Binder edits against a ubiquitin-like domain-containing protein from Stentor coeruleus

Target sequence: MGSGCACQNSTENDASDRIRLHRQGNLTFYIHERLVSGKGCKKTPAWQTTMTKEEIDIKIKEFWDTRVEGNPMVWQVLQQACAEPEPEKAEDLVKAYNLTLNNGLLQQTYDERGYRYDLPPFVINLAVKYGETKIIARAPVQVKAENIELILRAAGLTDYKVNTKTNETVKNIKGKFLVHAKLQKDVRLFFNGRELKDDSLLGHCNVPNGVVIQVFIKP

Starting binder sequence: QSREELLRMFRLAIEFFYRFLRNLARRMREYAESNDFEKYRRLVRRLRQFIRYFRRIIRRYARRLQ

Modelled complex:
């Protein structure tokens, strides 16, 4: 990995909370006790990237495909633990296979022989900010693009009015919200109690023009 | 660690192993249907490795439950 990287160049961003930034290529990690993603064993530093979500998904796949050192079965257990949405179940799985969590976290585990397994935050938690999806980032379009206005409502924030097209993806809408709200956290979008999936087009979600979409901001 | 907690952890280990087996069997079927024998054999070797590892896990639980 990058052996001589000077990853300290932008640590002066502490105006109120002494936030340090650690840059590693296209990834920026926030070094601050209150800027974390995930819960329980899934806690990691919050992080952002200039890469798109799609590019990160490829990076995640490449990470798991190249992990062959140590015990291959341990990497399989860890991959499943990262995929498990409930942190307590993820921790139980890891412990069931006789792995030790350093400081109770998935980022660093040990097997019974003492081999260390390191997981980067990007395989555990979503970024709080991604690079912008390309302007023409659309699924193969089967839906005529029509104008639509959405009102994104999150607890504690002013409603955010978004004018967009019905051939835009839910993922792009999430990105616009995060940029507008300047948040470093995951969000989920809900309409009528149903979660809107990232890869869905707005035109396929049955959302009316002018509707309020509830935004759940993950801690 | 109570006996009850140890049994719960043992069941979790078994559940993961069976989910892994189902996924592996599906992939082996896909490669067999496409005549990709090299990838099929690679999965068979992987399955054998996981069975050996799982046997070690089972033995550890058996000892702890005595």

Every effect described here rests on a computer model's assessment of the interface, so structures and outcomes alike are predicted rather than measured.

1. Is F54K predicted to hurt or help binding to the target? It hurts badly. In the starting design, which is the running best, F54 on the binder's second helix lies against target Y97. With lysine there, the model cannot place the binder reliably. A flexible, charged side chain is probably a poor substitute for a nonpolar ring beside the tyrosine.

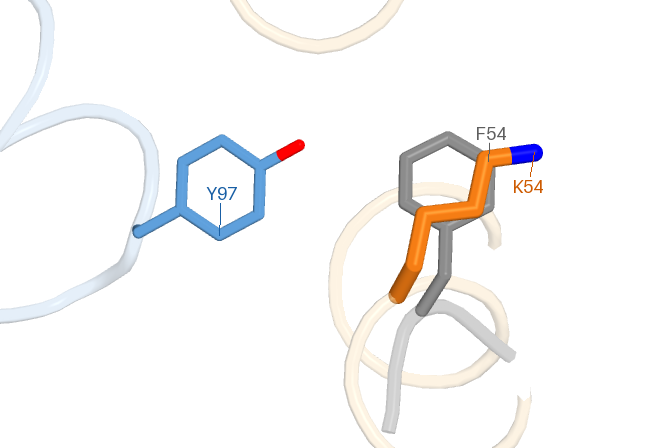
F54K beside target Y97, with the old side chain in gray, the new one in orange and the target in blue. Dashes in these pictures mark polar contacts in a single prediction; the text follows the consensus of the predictions, so the two can differ.

2. Is the target expected to be bound less tightly after F54H? Yes, less tightly. Histidine keeps a ring but trades nonpolar contact with target Y97 for a hydrogen bond. Binder M9 also loses touch with target D92, and binder Y53 with target N71. Taken with the lysine result, this suggests that nonpolar surface is worth more here than a polar interaction, and F54 stays.

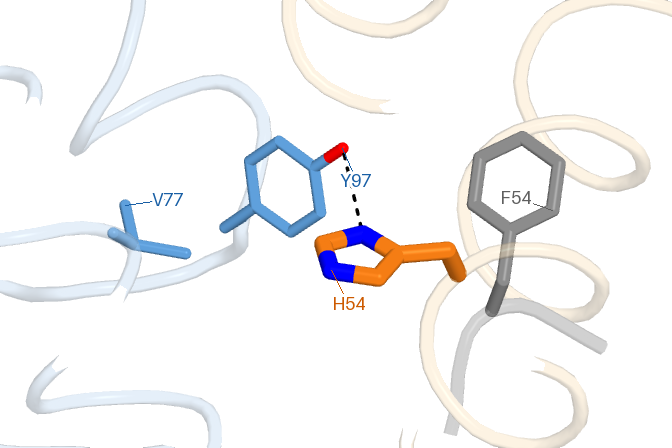
F54H with target V77 and Y97.

3. True or false: Y53L would cost the binder some of its predicted binding. True, binding is lost in the model. Y53, on the binder's second helix, spans target N71, M73 and Y97, whereas leucine reaches only M73. Binder F54 also parts from target Y97, and the salt bridge from binder R56 to target E112 disappears. The tyrosine's broad ring may help seat this whole stretch of helix.

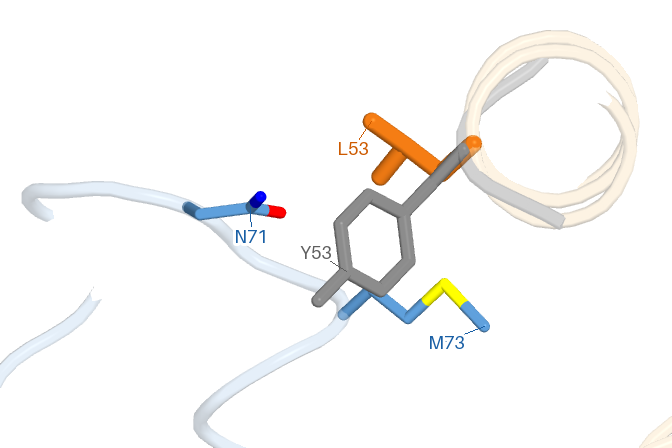
Y53L with target N71 and M73, the old binder laid onto the new pose.

4. Does Y61A strengthen or weaken the modelled complex? It weakens it. Near the end of the binder's second helix, Y61 rests on target A96 and hydrogen bonds to its backbone. Alanine is too short to do either. Binder Y53 also loses target N71, and new contacts from binder R19 to target Q80 and binder I57 to target N98 apparently do not compensate.

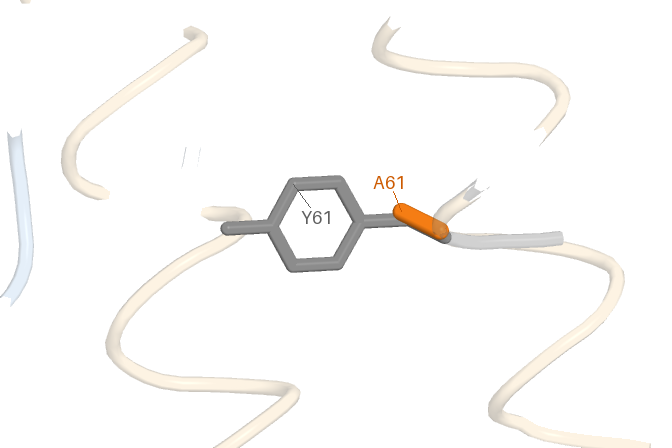
Y61A, with the old binder laid onto the new pose and no target residue close enough to be drawn.

5. What does R46I do to complex formation with the target? Complex formation is predicted to be disfavored. R46, on the binder's second helix, only grazes target Q76, and isoleucine makes similarly faint contact with target M73. These contacts do not explain the loss, and the arginine is kept.

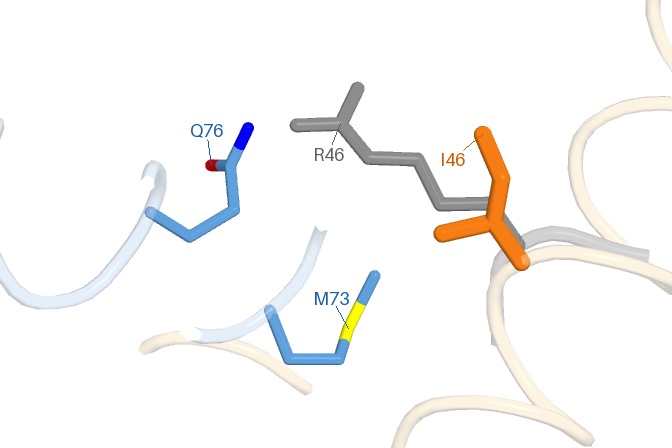
R46I with target M73 and Q76.

6. Should R8W hurt or help predicted binding? It hurts. R8, on the binder's first helix, forms a salt bridge with target D92. Tryptophan lies against that aspartate and hydrogen bonds to it, but offers no positive charge. Binder L12 gains contact with target K89, while binder Y53 loses target N71. The likely lesson is that this acidic spot is better served by an opposite charge than by a large ring.

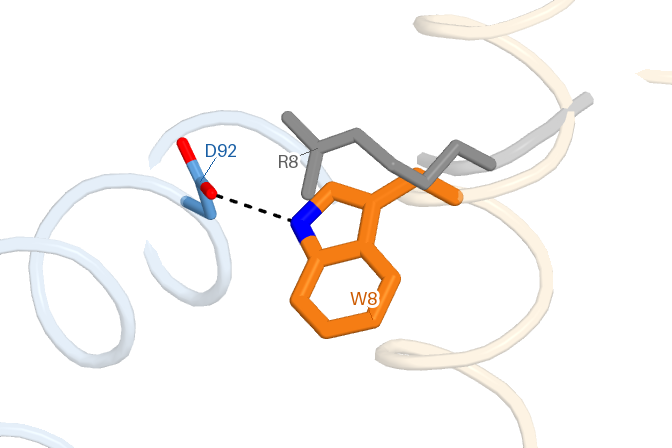
R8W with target D92.

7. Will the modelled binder hold the target less tightly after F50L? Yes, less tightly. F50, on the binder's second helix, touches target M73 and Q76. Leucine keeps M73 but gives up Q76 and finds no new partner, which may account for the loss. The starting design remains the running best.

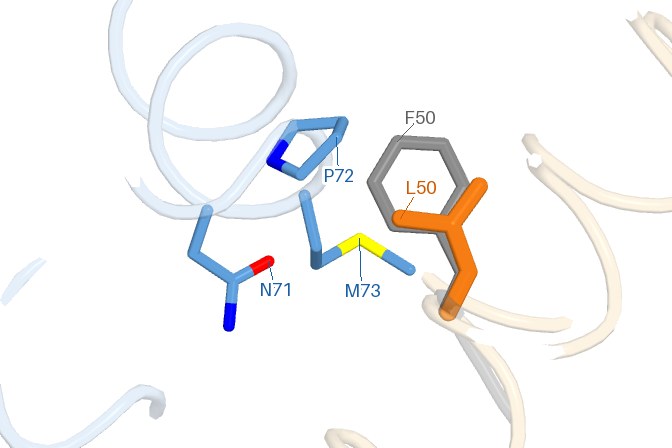
F50L with target N71, P72 and M73, the old binder laid onto the new pose.

8. True or false: Y53I is expected to cost the binder some of its binding. True, and the predicted loss is large. The tyrosine's contacts with target N71, M73 and Y97 give way to a complex with no dependable arrangement. Like leucine, isoleucine lacks the ring and hydroxyl, and its branch next to the backbone may make the fit more awkward still. Hydrophobicity alone seems insufficient here.

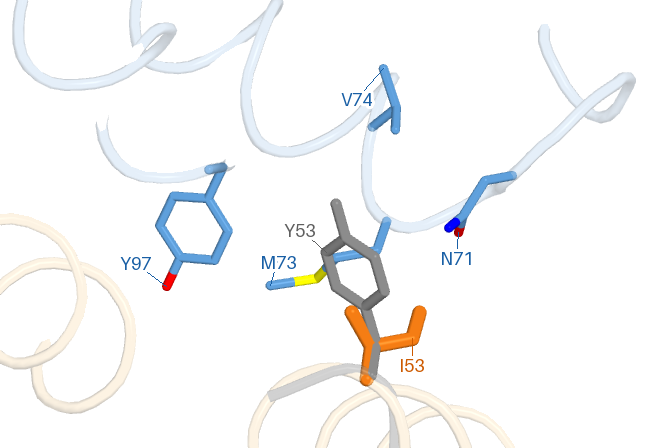
Y53I with target N71, M73, V74 and Y97, the variant laid onto the earlier design's pose.

9. Is A13R predicted to strengthen or weaken the complex? It weakens it greatly. A13, on the binder's first helix, sits against target Y97, and its backbone hydrogen bonds to that residue. With arginine, the model finds no trustworthy placement for the binder. Such a close approach probably leaves no room for a long, charged side chain.

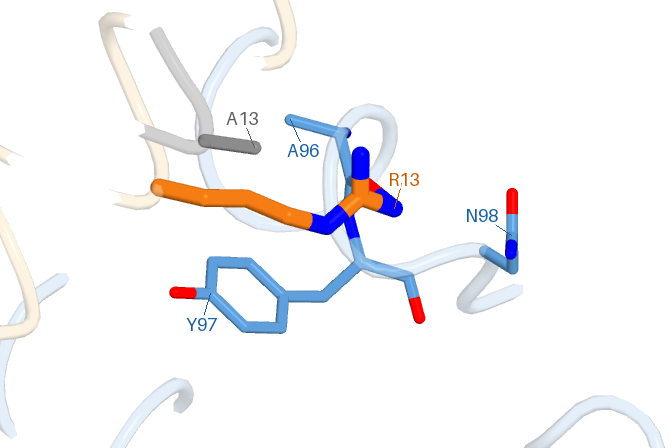
A13R with target A96, Y97 and N98.

10. How does M9L affect complex formation? Complex formation is predicted to be favored. M9, on the binder's first helix, touches target D92, K95 and A96. Leucine keeps D92 and A96, and the design improves even though binder E5 comes near the like-charged target D92. The compact, less flexible leucine may fit the surface of this target helix more neatly. This variant becomes the running best.

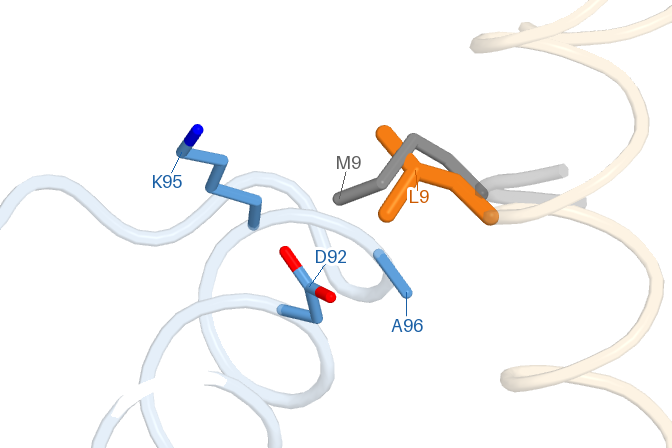
M9L with target D92, K95 and A96.

11. Does R19V hurt or help binding in the model? Neither. R19, on the binder's first helix, just brushes target Q80, and valine has no lasting contact with the target. Binder Y61 picks up contact with target A96, without a net benefit. Position 19 appears peripheral, and the edit is not kept.

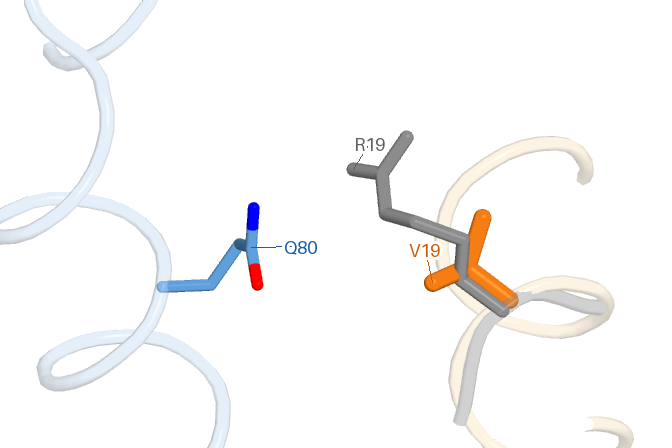
R19V with target Q80.

12. Is the target predicted to be bound less tightly after F50V? No, about equally tightly. In the running best, binder F50 touches only target M73. Valine touches both P72 and M73, and binder R46 and Q49 also meet target P72. These gains may offset the loss of the ring, something leucine did not achieve in the starting design. The running best is unchanged.

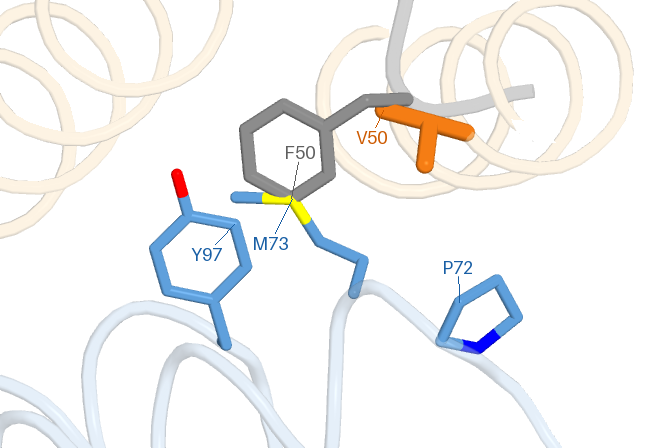
F50V with target P72, M73 and Y97.

13. True or false: L12A would cost the binder some of its computed binding. False; it is largely retained. L12, on the binder's first helix, lies against target D92 and L93, and alanine keeps only D92. Elsewhere, binder R8 settles against target D92, binder R19 meets target Q80, and binder R60 forms a salt bridge with target E112. Binder E5 and R56 also move away from like charges on target D92 and R113. These shifts may balance the smaller side chain, and L12 stays.

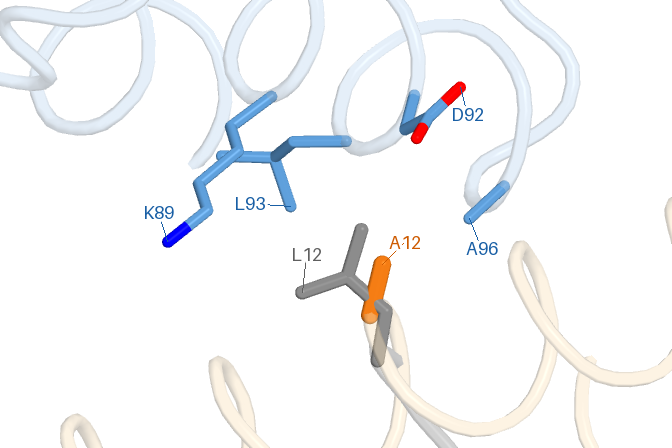
L12A with target K89, D92, L93 and A96.

14. Does L9F strengthen or weaken the predicted complex? It weakens it sharply. Phenylalanine keeps the leucine's contacts with target D92 and A96 and adds K95, while binder E5 is no longer close to target D92. That looks favorable, so the contacts do not explain the result. A rigid ring may be too bulky where methionine and leucine both fit, and L9 stays.

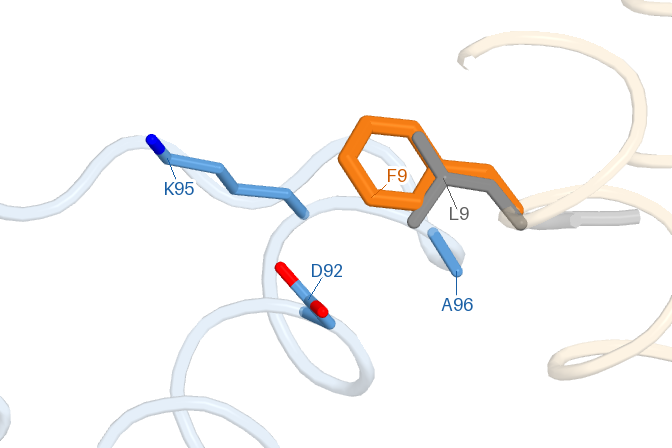
L9F with target D92, K95 and A96.

15. What is the effect of F50M on complex formation? Complex formation is predicted to be favored. Methionine extends the position's contact from target M73 to P72, and binder Q49 also meets that proline. Valine reached the same residues without a gain, so the advantage may lie in how a long, unbranched side chain molds to this nonpolar patch. F50M joins M9L in the new running best.

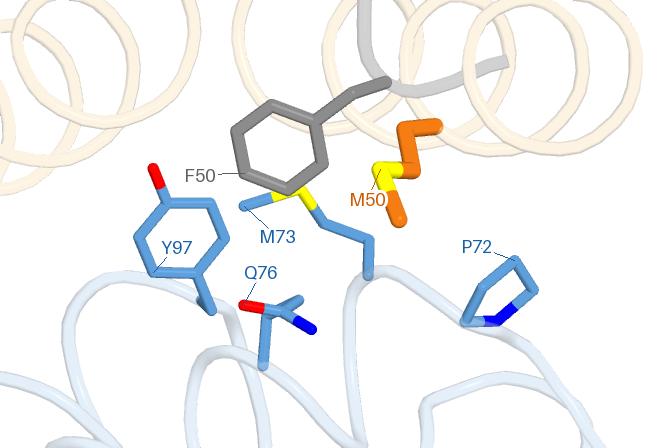
F50M with target P72, M73, Q76 and Y97.

16. Is L12K expected to hurt or help binding? It hurts. In the running best, binder L12 touches target D92, L93 and A96. Lysine keeps only D92 and forms no salt bridge with it. Since alanine was tolerated earlier, the trouble is probably less the missing leucine than a charge placed beside nonpolar L93 and A96. The edit is dropped.

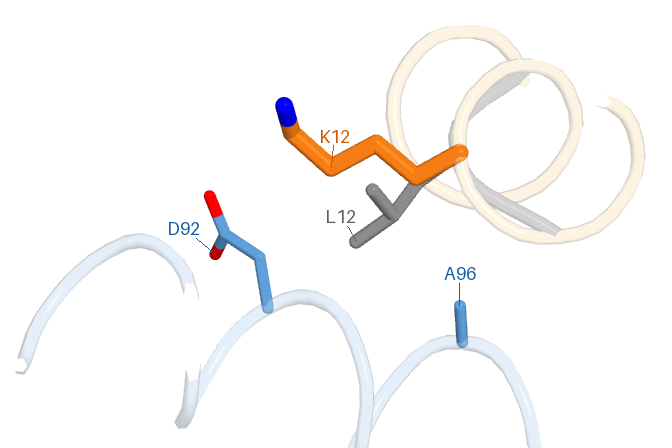
L12K with target D92 and A96, the old binder laid onto the new pose.

17. Will the target be bound less tightly in the model after F20L? No, more tightly. F20, on the binder's first helix, touches target Q76. Leucine keeps that contact and adds target M73, although binder L12 loses target A96. The smaller side chain may nestle more easily against the target's methionine, which binder M50 also touches. F20L is carried into the running best.

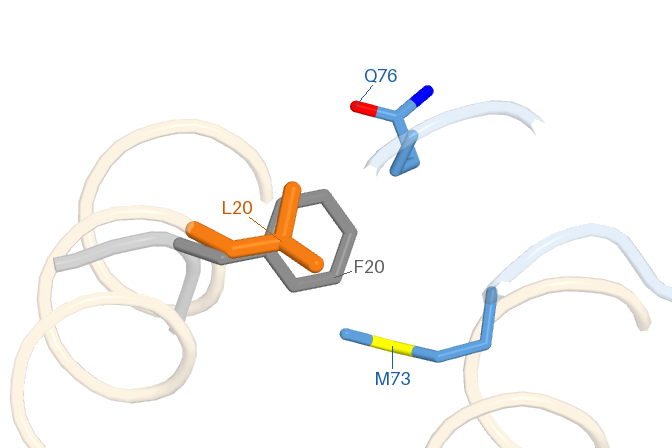
F20L with target M73 and Q76.

18. True or false: Y18R would cost the binder some of its predicted binding. False; binding is expected to stay about the same. Neither tyrosine nor arginine at this position on the binder's first helix makes persistent contact with the target, which probably explains why such a large chemical change matters so little. The edit is not kept.

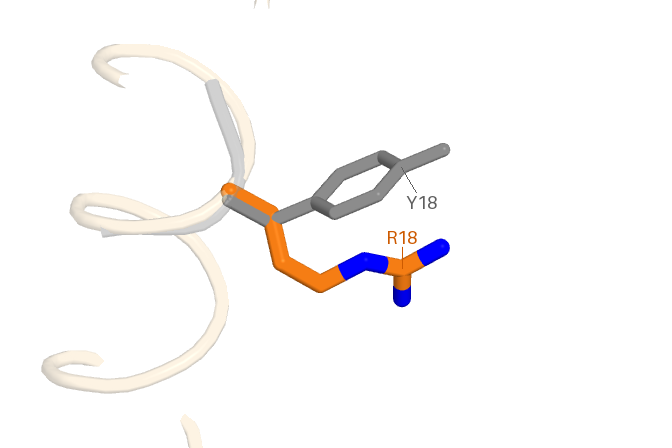
Y18R, with no target residue close enough to be drawn.

The best design overall carries M9L, F20L and F50M. It is predicted to bind far better than the starting design, and its interface is modelled with confidence.

Final binder sequence: QSREELLRLFRLAIEFFYRLLRNLARRMREYAESNDFEKYRRLVRRLRQMIRYFRRIIRRYARRLQ

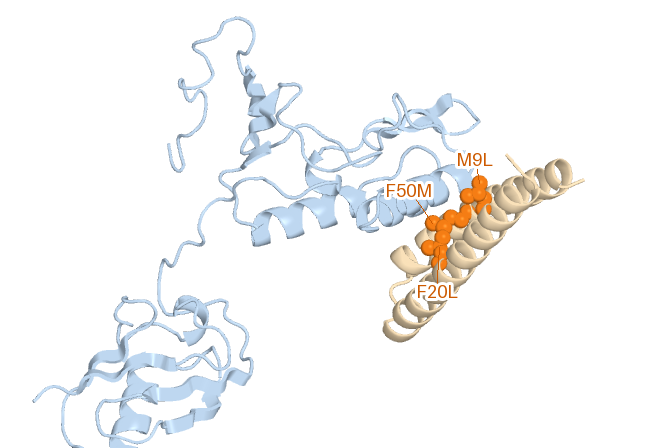
The whole final complex, with the target in pale blue, the binder in pale orange and the side chains that differ from the start as orange spheres.

The predictions favor a binder that closely surrounds target Y97 and M73. Around Y97, they favor small A13, nonpolar F54 and aromatic Y53, which in the final design also reaches target N71, M73 and V74 and hydrogen bonds to the Y97 backbone. Binder F16 and I57 share this core, though neither was varied. Around target P72, M73 and Q76, methionine at binder position 50 and leucine at 20 are preferred to phenylalanine.

Along target D92 to A96, the predictions favor leucine at binder position 9, leucine or alanine at 12, and Y61 to reach the A96 backbone. At the edges, they favor keeping binder R8 paired with target D92, and binder R46 despite its faint contact. Binder R56 and R60 pair with target E112 but are untested, while positions 18 and 19 tolerate the edits tried.

The changes to avoid, going by the predictions, are long charged side chains at binder positions 12, 13 and 54, histidine at 54, large rings at 8 and 9, branched aliphatic replacements for Y53, leucine at 50 and shortening Y61 to alanine.